# Substitutions in a minibinder against a PadR family regulator

The starting design is a 73-residue minibinder that lays its second and third helices against a PadR family transcriptional regulator.

Target sequence: MRATLGLCVLKALDGGATYGYAIASRLEEQGLGAVKGGTLYPLLTRFESAGWVTVQWRAGDGGPGRKYFSLTSLGRRELADQHELWARFAGTVTSFLDHREPHDTNPDEDFPERGTNGNQ

Starting binder: SSPDDEEFERLIREAKEAVEAAIKNGDDESIDKAMDKITEAYRRVKESDSPDKEAYKDIVLAYYSRIIIPFDQ

Computed backbone of the complex, before any changes:
């Protein structure tokens, strides 16, 4: 979902400066999907323009140099705000799902356990 | 404070308009803009001493929810 991609990208930078391919690889490893450079780099540019990330060119060790992205203090604040909004949203959805009707006298889910293969 | 309330209402209106545009257009740029407006409004309300702070936060959360799961308008 596009709206949460920014949250995930900001979080991927929380561990320190890194480059775009490493961000994309980390998101995919976490099961958050494959993001293309044509999507990721414009987003990082918007973050730089907003003052949330800063860019530093570093020379490559035997290869071309790369742009490294780091969170600023404003970027950490944005990450915290988006995280809080997501947590409140996700809590609302979870509460709705747990409140579920009809009653347990029709408990059968003919489906498997949860009907999904979620990785919580 | 009444001036704070007017500011929050403006920020929330801007977020609402951006969310509506994002839902209509569906493109990445409009969605990113909507998220920026949502978090700006949220931050300004959080930083305030408004007695209605929690109510304003709930309004912002509603627009955040619409951009995450846009119910058919």
């Amino acid at each position: 979902m596009r709206a949460t991609l920014g949250l995930c990208v900001l979080k991927a930078l929380d561990g320190g400066a890194t480059y775009g391919y490493a961000i994309a690889s980390r998101l995919e490893e976490q099961g958050l999907g494959a993001v293309k450079g044509g999507t990721l780099y414009p987003l990082l540019t918007r973050f730089e323009s907003a003052g949330w990330v800063t860019v530093q060119w570093r020379a490559g060790d035997g290869g071309p140099g790369r742009k490294y992205f780091s969170l600023t203090s404003l970027g950490r604040r944005e990450l915290a705000d988006q995280h809080e909004l997501w947590a409140r949203f996700a809590g609302t959805v979870t509460s709705f799902l747990d409140h579920r009707e009809p009653h347990d006298t029709n408990p059968d889910e003919d489906f498997p356990e949860r009907g999904t293969n979620g990785n919580q | 404070s009444s001036p704070d309330d007017e500011e929050f209402e403006r920020l929330i209106r801007e977020a609402k308009e951006a969310v509506e545009a994002a839902i209509k257009n569906g493109d990445d740029e409009s969605i990113d803009k909507a998220m920026d407006k949502i978090t700006e409004a949220y931050r300004r309300v959080k930083e305030s001493d408004s007695p209605d702070k929690e109510a304003y936060k709930d309004i912002v959360l509603a627009y955040y929810s619409r951009i995450i799961i846009p119910f058919d308008q």

Binder helix 2 makes largely charged contacts, running from target R2 and R46 to the target helix bearing R77, E78, D81 and E84. Helix 3 covers the hydrophobic target residues L85, W86 and F89, and also reaches R88 and A3.

All structures and binding changes here are computed predictions, with nothing measured. Each round substitutes binder residues in the reference, meaning the best design so far.

## Round 1

D28->G, K46->R, E47->A and D58->E alter residues that form salt bridges: D28 with target R2, K46 with target D81 and E84, E47 with target R77, and D58 with target R88. Together they give a predicted affinity that is severely compromised, and the reference stays.

The new R46 and E58 preserve their bridges, while G28 and A47 lose theirs. Those losses, or glycine loosening helix 2, may be responsible.

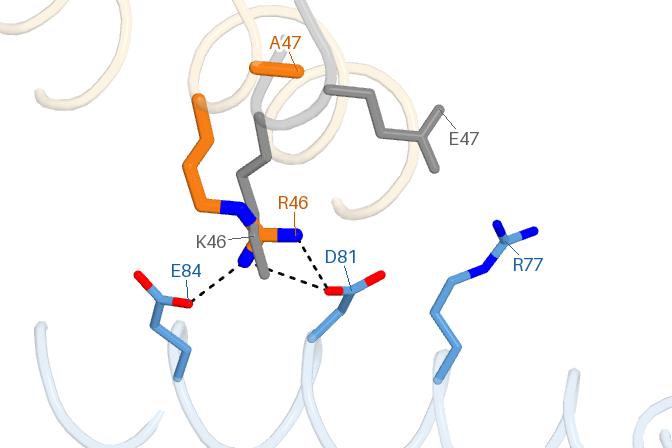
K46->R and E47->A near target R77, D81 and E84, with old side chains gray, new ones orange and target residues blue. The close-ups each come from a single predicted structure, whose polar contacts are dashed; the text follows the consensus of the predictions, so the two can differ.

## Round 2

L61->F changes a helix 3 residue lying against target R88 and F89. It seems to help predicted binding and is carried forward.

F61 keeps the same partners. Binder Y64 gains a hydrogen bond to the target W86 backbone, while binder R43 loses its salt bridges. The broader ring probably covers target F89 and the aliphatic part of R88 better.

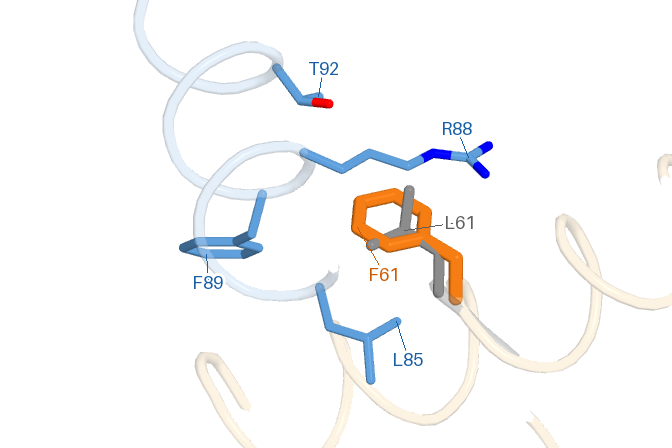
L61->F with target L85, R88, F89 and T92.

## Round 3

I68->M replaces a helix 3 residue touching target F89. It has no appreciable effect on modelled binding and is not kept.

M68 additionally reaches target A3, T4 and W86, but binder M35 loses contact with A3, so the changes may cancel.

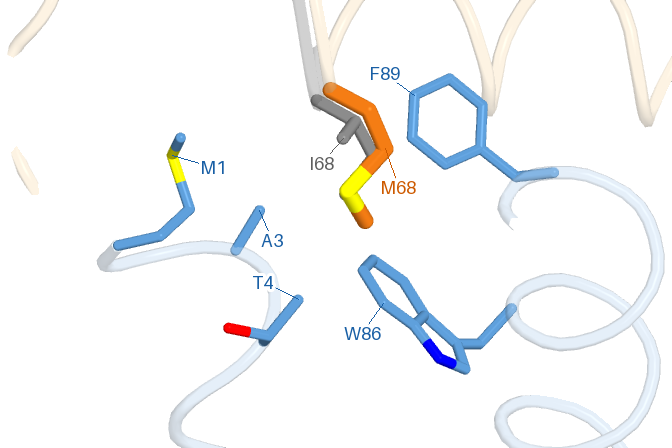
I68->M with target M1, A3, T4, W86 and F89.

## Round 4

Y42->K removes a helix 2 ring that rests on target D81, E84 and L85 and hydrogen-bonds to E84. The result is near parity in predicted affinity, leaving the reference unchanged.

K42 touches the same residues and forms salt bridges with both acids, which may compensate for the ring. Nearby, binder R43 regains its bridges and binder E47 loses its own.

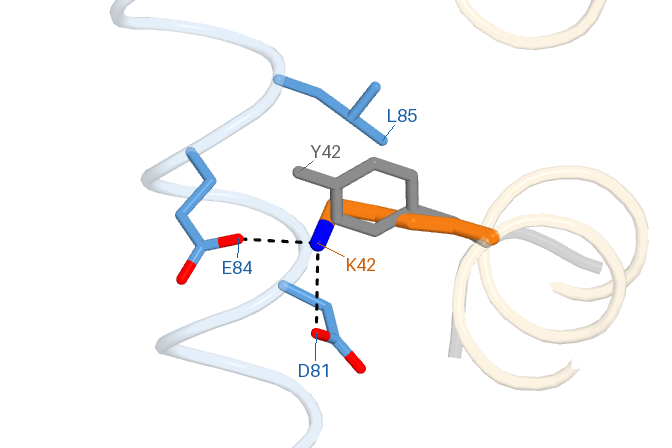
Y42->K with target D81, E84 and L85.

## Round 5

I31->Q puts an amide where helix 2 meets target R2 and A3. In the modelled complex this is roughly affinity-neutral, and I31 stays.

Q31 loses target A3 but still lies against R2, which may be enough here.

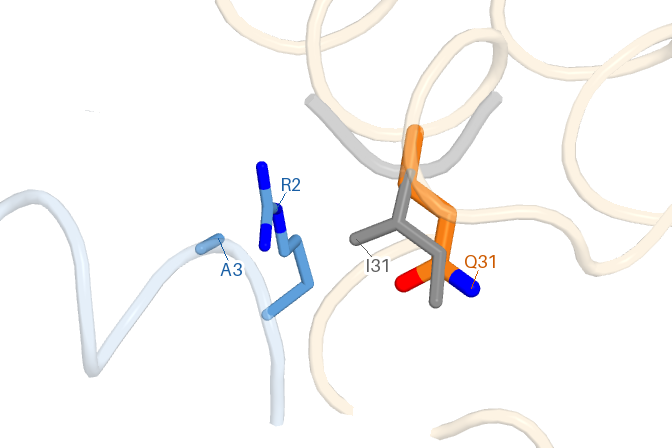
I31->Q with target R2 and A3.

## Round 6

D28->Q and I68->F replace the acid paired with target R2 and the isoleucine beside target F89. The pair leaves the predicted interaction essentially alone and is not adopted.

Q28 trades the salt bridge for a hydrogen bond to the target R2 backbone, and F68 spreads across target A3, T4, W86 and F89. Either both are tolerated or their effects offset each other.

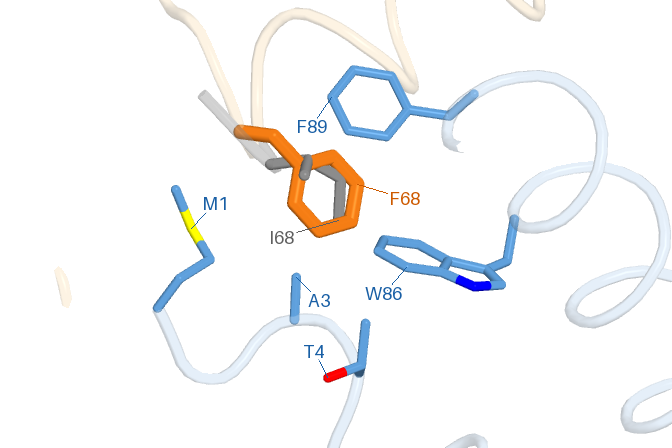
I68->F with target M1, A3, T4, W86 and F89.

## Round 7

E47->H and F61->M affect the salt bridge to target R77 and the packing against target R88 and F89. They give a predicted affinity that is broadly conserved, so the reference holds.

H47 makes no lasting contact, M61 keeps both partners, and binder R43 again pairs with target E78 and D81. Methionine may be long enough to stand in for the ring, and the bridge to target R77 looks dispensable.

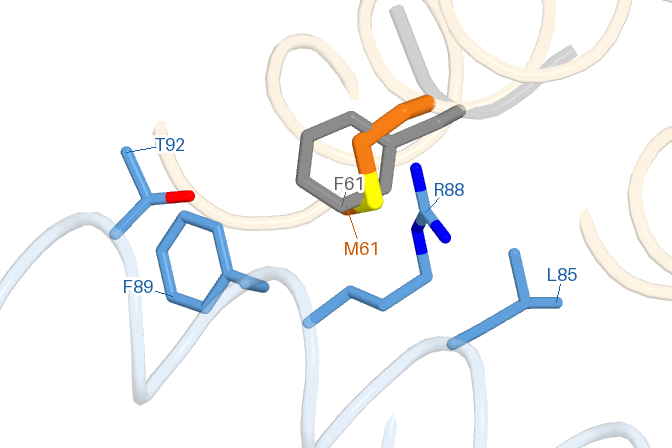
F61->M with target L85, R88, F89 and T92.

## Round 8

I31->V, I38->A, K57->E and F61->L come together. In helix 2, I31 contacts target R2 and A3, and I38 grazes target L85. In helix 3, K57 skims target R88, and F61 covers target R88 and F89. The set seems to hurt predicted binding and is dropped.

V31 and L61 keep their partners and E57 bridges to target R88, but binder T39 loses target E78. Undoing round 2 plausibly contributes, although the smaller side chains at 31 and 38 could also loosen packing.

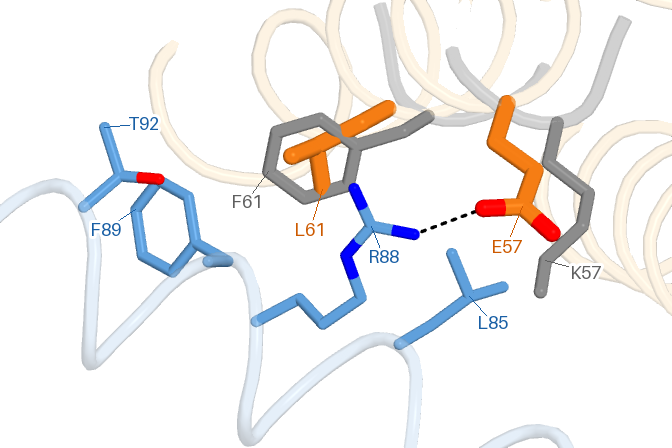
F61->L and K57->E with target L85, R88, F89 and T92.

## Round 9

K57->R and D58->R both sit near target R88, which K57 brushes and D58 holds in a salt bridge. They greatly impair modelled binding, and neither is kept.

R57 finds no stable partner and R58 hardly reaches target R88. The likely cause is an attractive charge pair giving way to repulsion between arginines.

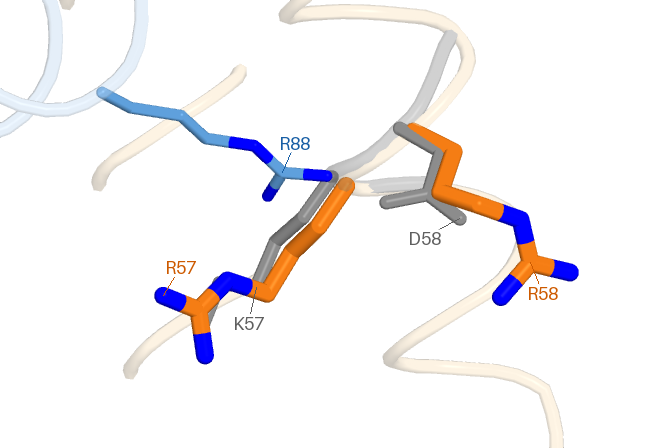
D58->R and K57->R with target R88.

## Round 10

K33->D, T39->V, I67->L and I68->M span both interface helices. K33 only grazes target R46, while T39 touches target E78 and Q82 and hydrogen-bonds to E78. I67 and I68 rest on target A3 and F89, respectively. The result is a gain in predicted affinity, and all four enter the reference.

D33 forms a salt bridge with target R46, V39 and L67 preserve the packing, and M68 adds target A3 and T4. Placing an acid beside the arginine is a plausible benefit, but no substitution can be credited individually, and I68->M alone is neutral in round 3.

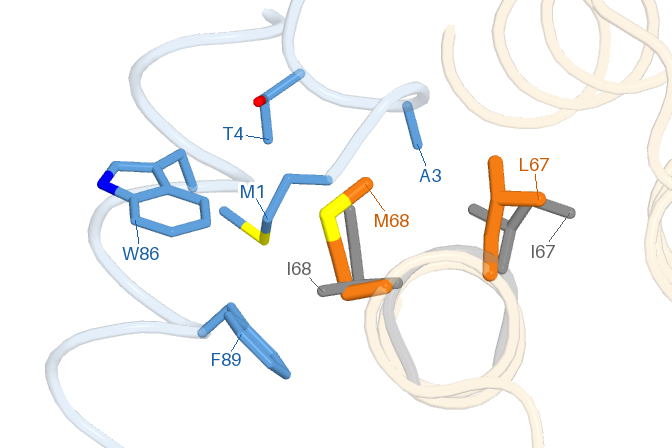
I68->M and I67->L with target M1, A3, T4, W86 and F89.

## Round 11

The substitutions are D36->I, V39->N, K57->Y and Y64->T. D36 pairs with target R46, V39 touches target E78 and Q82, and K57 skims target R88. Y64 lies across target L85, W86 and F89 and hydrogen-bonds to the W86 backbone. The combination is predicted to be strongly affinity-reducing and is discarded.

The binder can no longer be placed reliably, so there are no new contacts to interpret. Losing the large Y64 ring or the D36 bridge could be the cause.

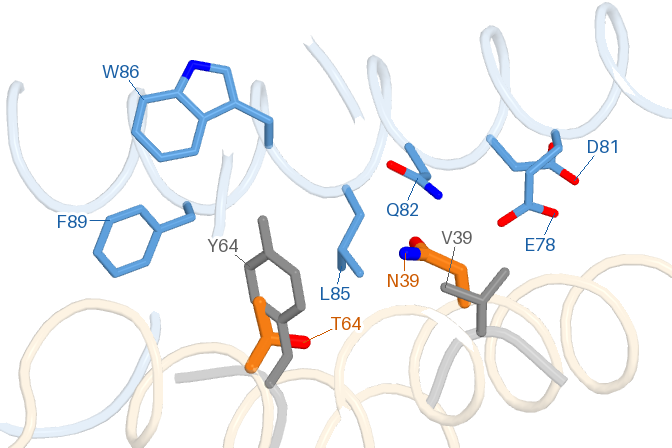
Y64->T and V39->N with target E78, D81, Q82, L85, W86 and F89.

## Round 12

F61->E and S65->T change helix 3 residues that contact target F89, with F61 also against target R88. They weaken the predicted interaction, and the reference stands.

E61 forms a salt bridge with target R88 but leaves F89, which T65 still touches. Binder Y64 loses its hydrogen bond. This suggests that a charge pair cannot replace hydrophobic cover at 61, though T65 may share the cost.

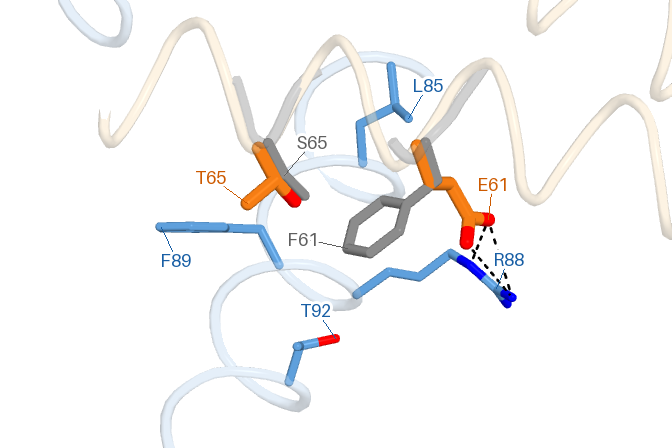
F61->E and S65->T with target L85, R88, F89 and T92.

## Round 13

D32->N neutralizes a helix 2 acid that bridges to target R2 and leans on target R46. Predicted affinity is about conserved, and the reference is unchanged.

N32 keeps the contact with target R46 and loses the bridge, which apparently contributes little.

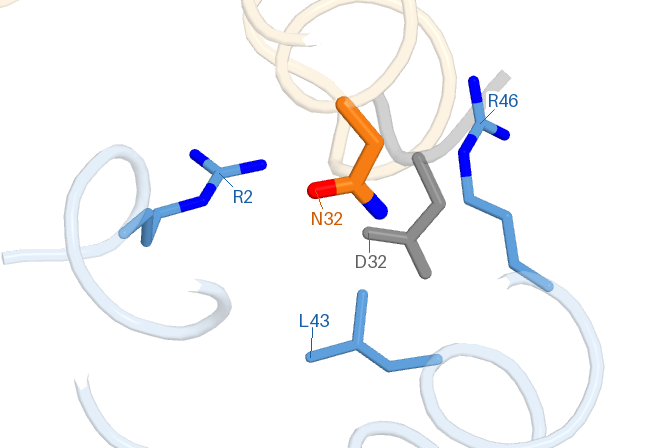
D32->N with target R2, L43 and R46.

## Round 14

S65->A removes a hydroxyl from a helix 3 residue touching target F89. It seems not to matter for predicted binding, so S65 stays.

A65 meets the same ring, suggesting that a small side chain suffices with or without the hydroxyl.

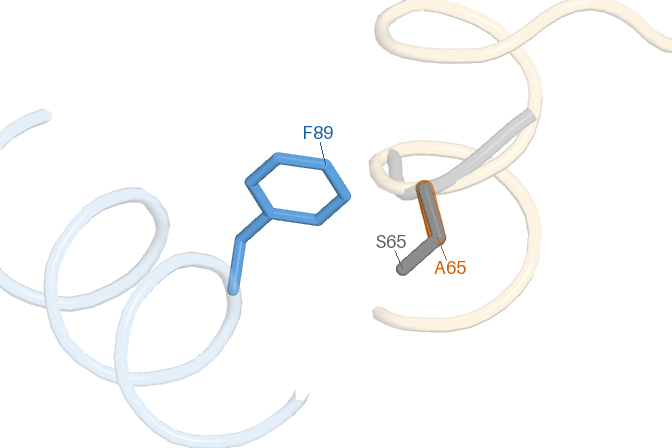
S65->A with target F89.

## Round 15

D32->N returns alongside D72->L. D32 contacts target R2 and R46, whereas D72, in the binder's C-terminal loop, has no consistent partner. The pair improves modelled binding and becomes the reference.

N32 again keeps only target R46. L72 settles against target W86, and the binder tail makes backbone-to-backbone hydrogen bonds: F71 with target A3, and L72 and Q73 with target M1. A few side-chain contacts with the target's N-terminus lapse. Since D32->N alone is neutral on the same reference, D72->L is the likely driver, perhaps by anchoring the tail where the backbones can pair.

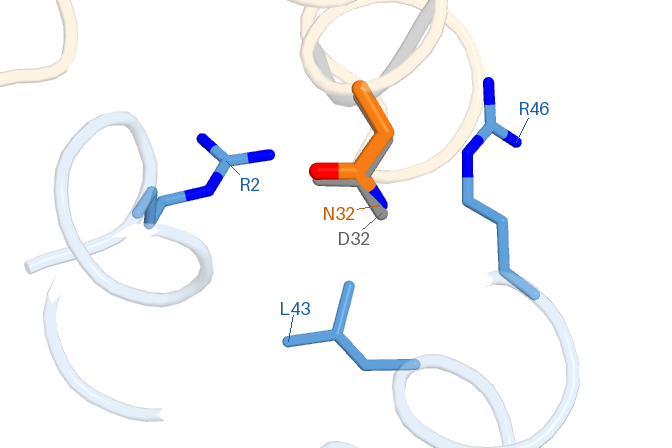
D32->N with target R2, L43 and R46.

## Round 16

I31->T shortens the helix 2 side chain against target R2 and A3 and adds a hydroxyl. The result is a large loss of predicted affinity, and I31 is retained.

T31 keeps both partners, but binder F71 and L72 lose their backbone hydrogen bonds, and L72 shifts from target W86 to F89. Position 31 may help hold the target's N-terminus in place for the tail. Polarity alone is an unlikely explanation, since the longer glutamine is tolerated in round 5, before the tail engages.

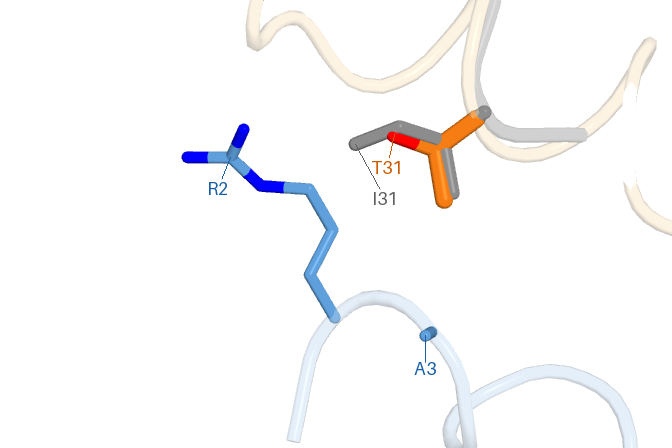
I31->T with target R2 and A3.

## The final design

The best design comes from round 15: SSPDDEEFERLIREAKEAVEAAIKNGDDESINDAMDKIVEAYRRVKESDSPDKEAYKDIVFAYYSRLMIPFLQ

It carries D32->N, K33->D, T39->V, L61->F, I67->L, I68->M and D72->L. Its predicted binding is far better than that of the start, and its interface is modelled with confidence. The D33 salt bridge from round 10 is not among its final contacts.

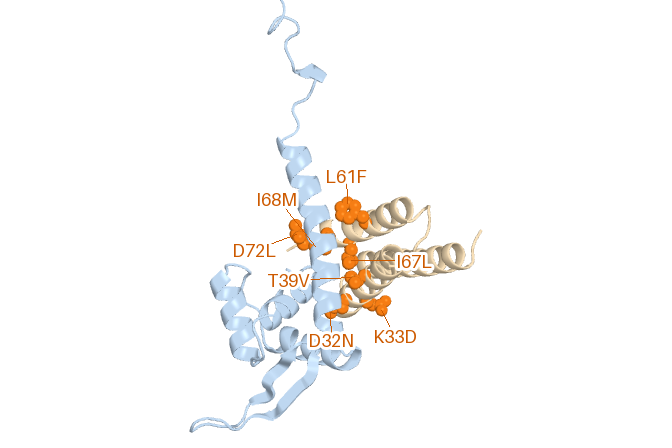
The final complex, with the target pale blue, the binder pale orange and side chains that differ from the start as orange spheres.

## What this target wants from a binder

The predictions favor broad hydrophobic cover of target L85, W86 and F89. The best design supplies it with phenylalanine at binder position 61, where methionine may also serve, tyrosine at 64, a small residue at 65 and nonpolar residues at 68 and 69. They also favor leucine at 72, with the tail paired along target M1 to A3, and isoleucine at 31 beside that segment.

Around this core, the favored arrangement is complementary in charge: binder acids at 28, 36 and 58 face target R2, R46 and R88, and a base at binder 46 faces target D81 and E84. Binder positions 32, 42 and 47 appear more forgiving, and extra contacts or salt bridges do not by themselves ensure a predicted gain.

The clearest things to avoid are threonine at 31 once the tail is engaged and paired arginines at 57 and 58. Glycine at 28, an acid at 61 and a small residue at 64 are also suspect, though each appears only alongside other substitutions.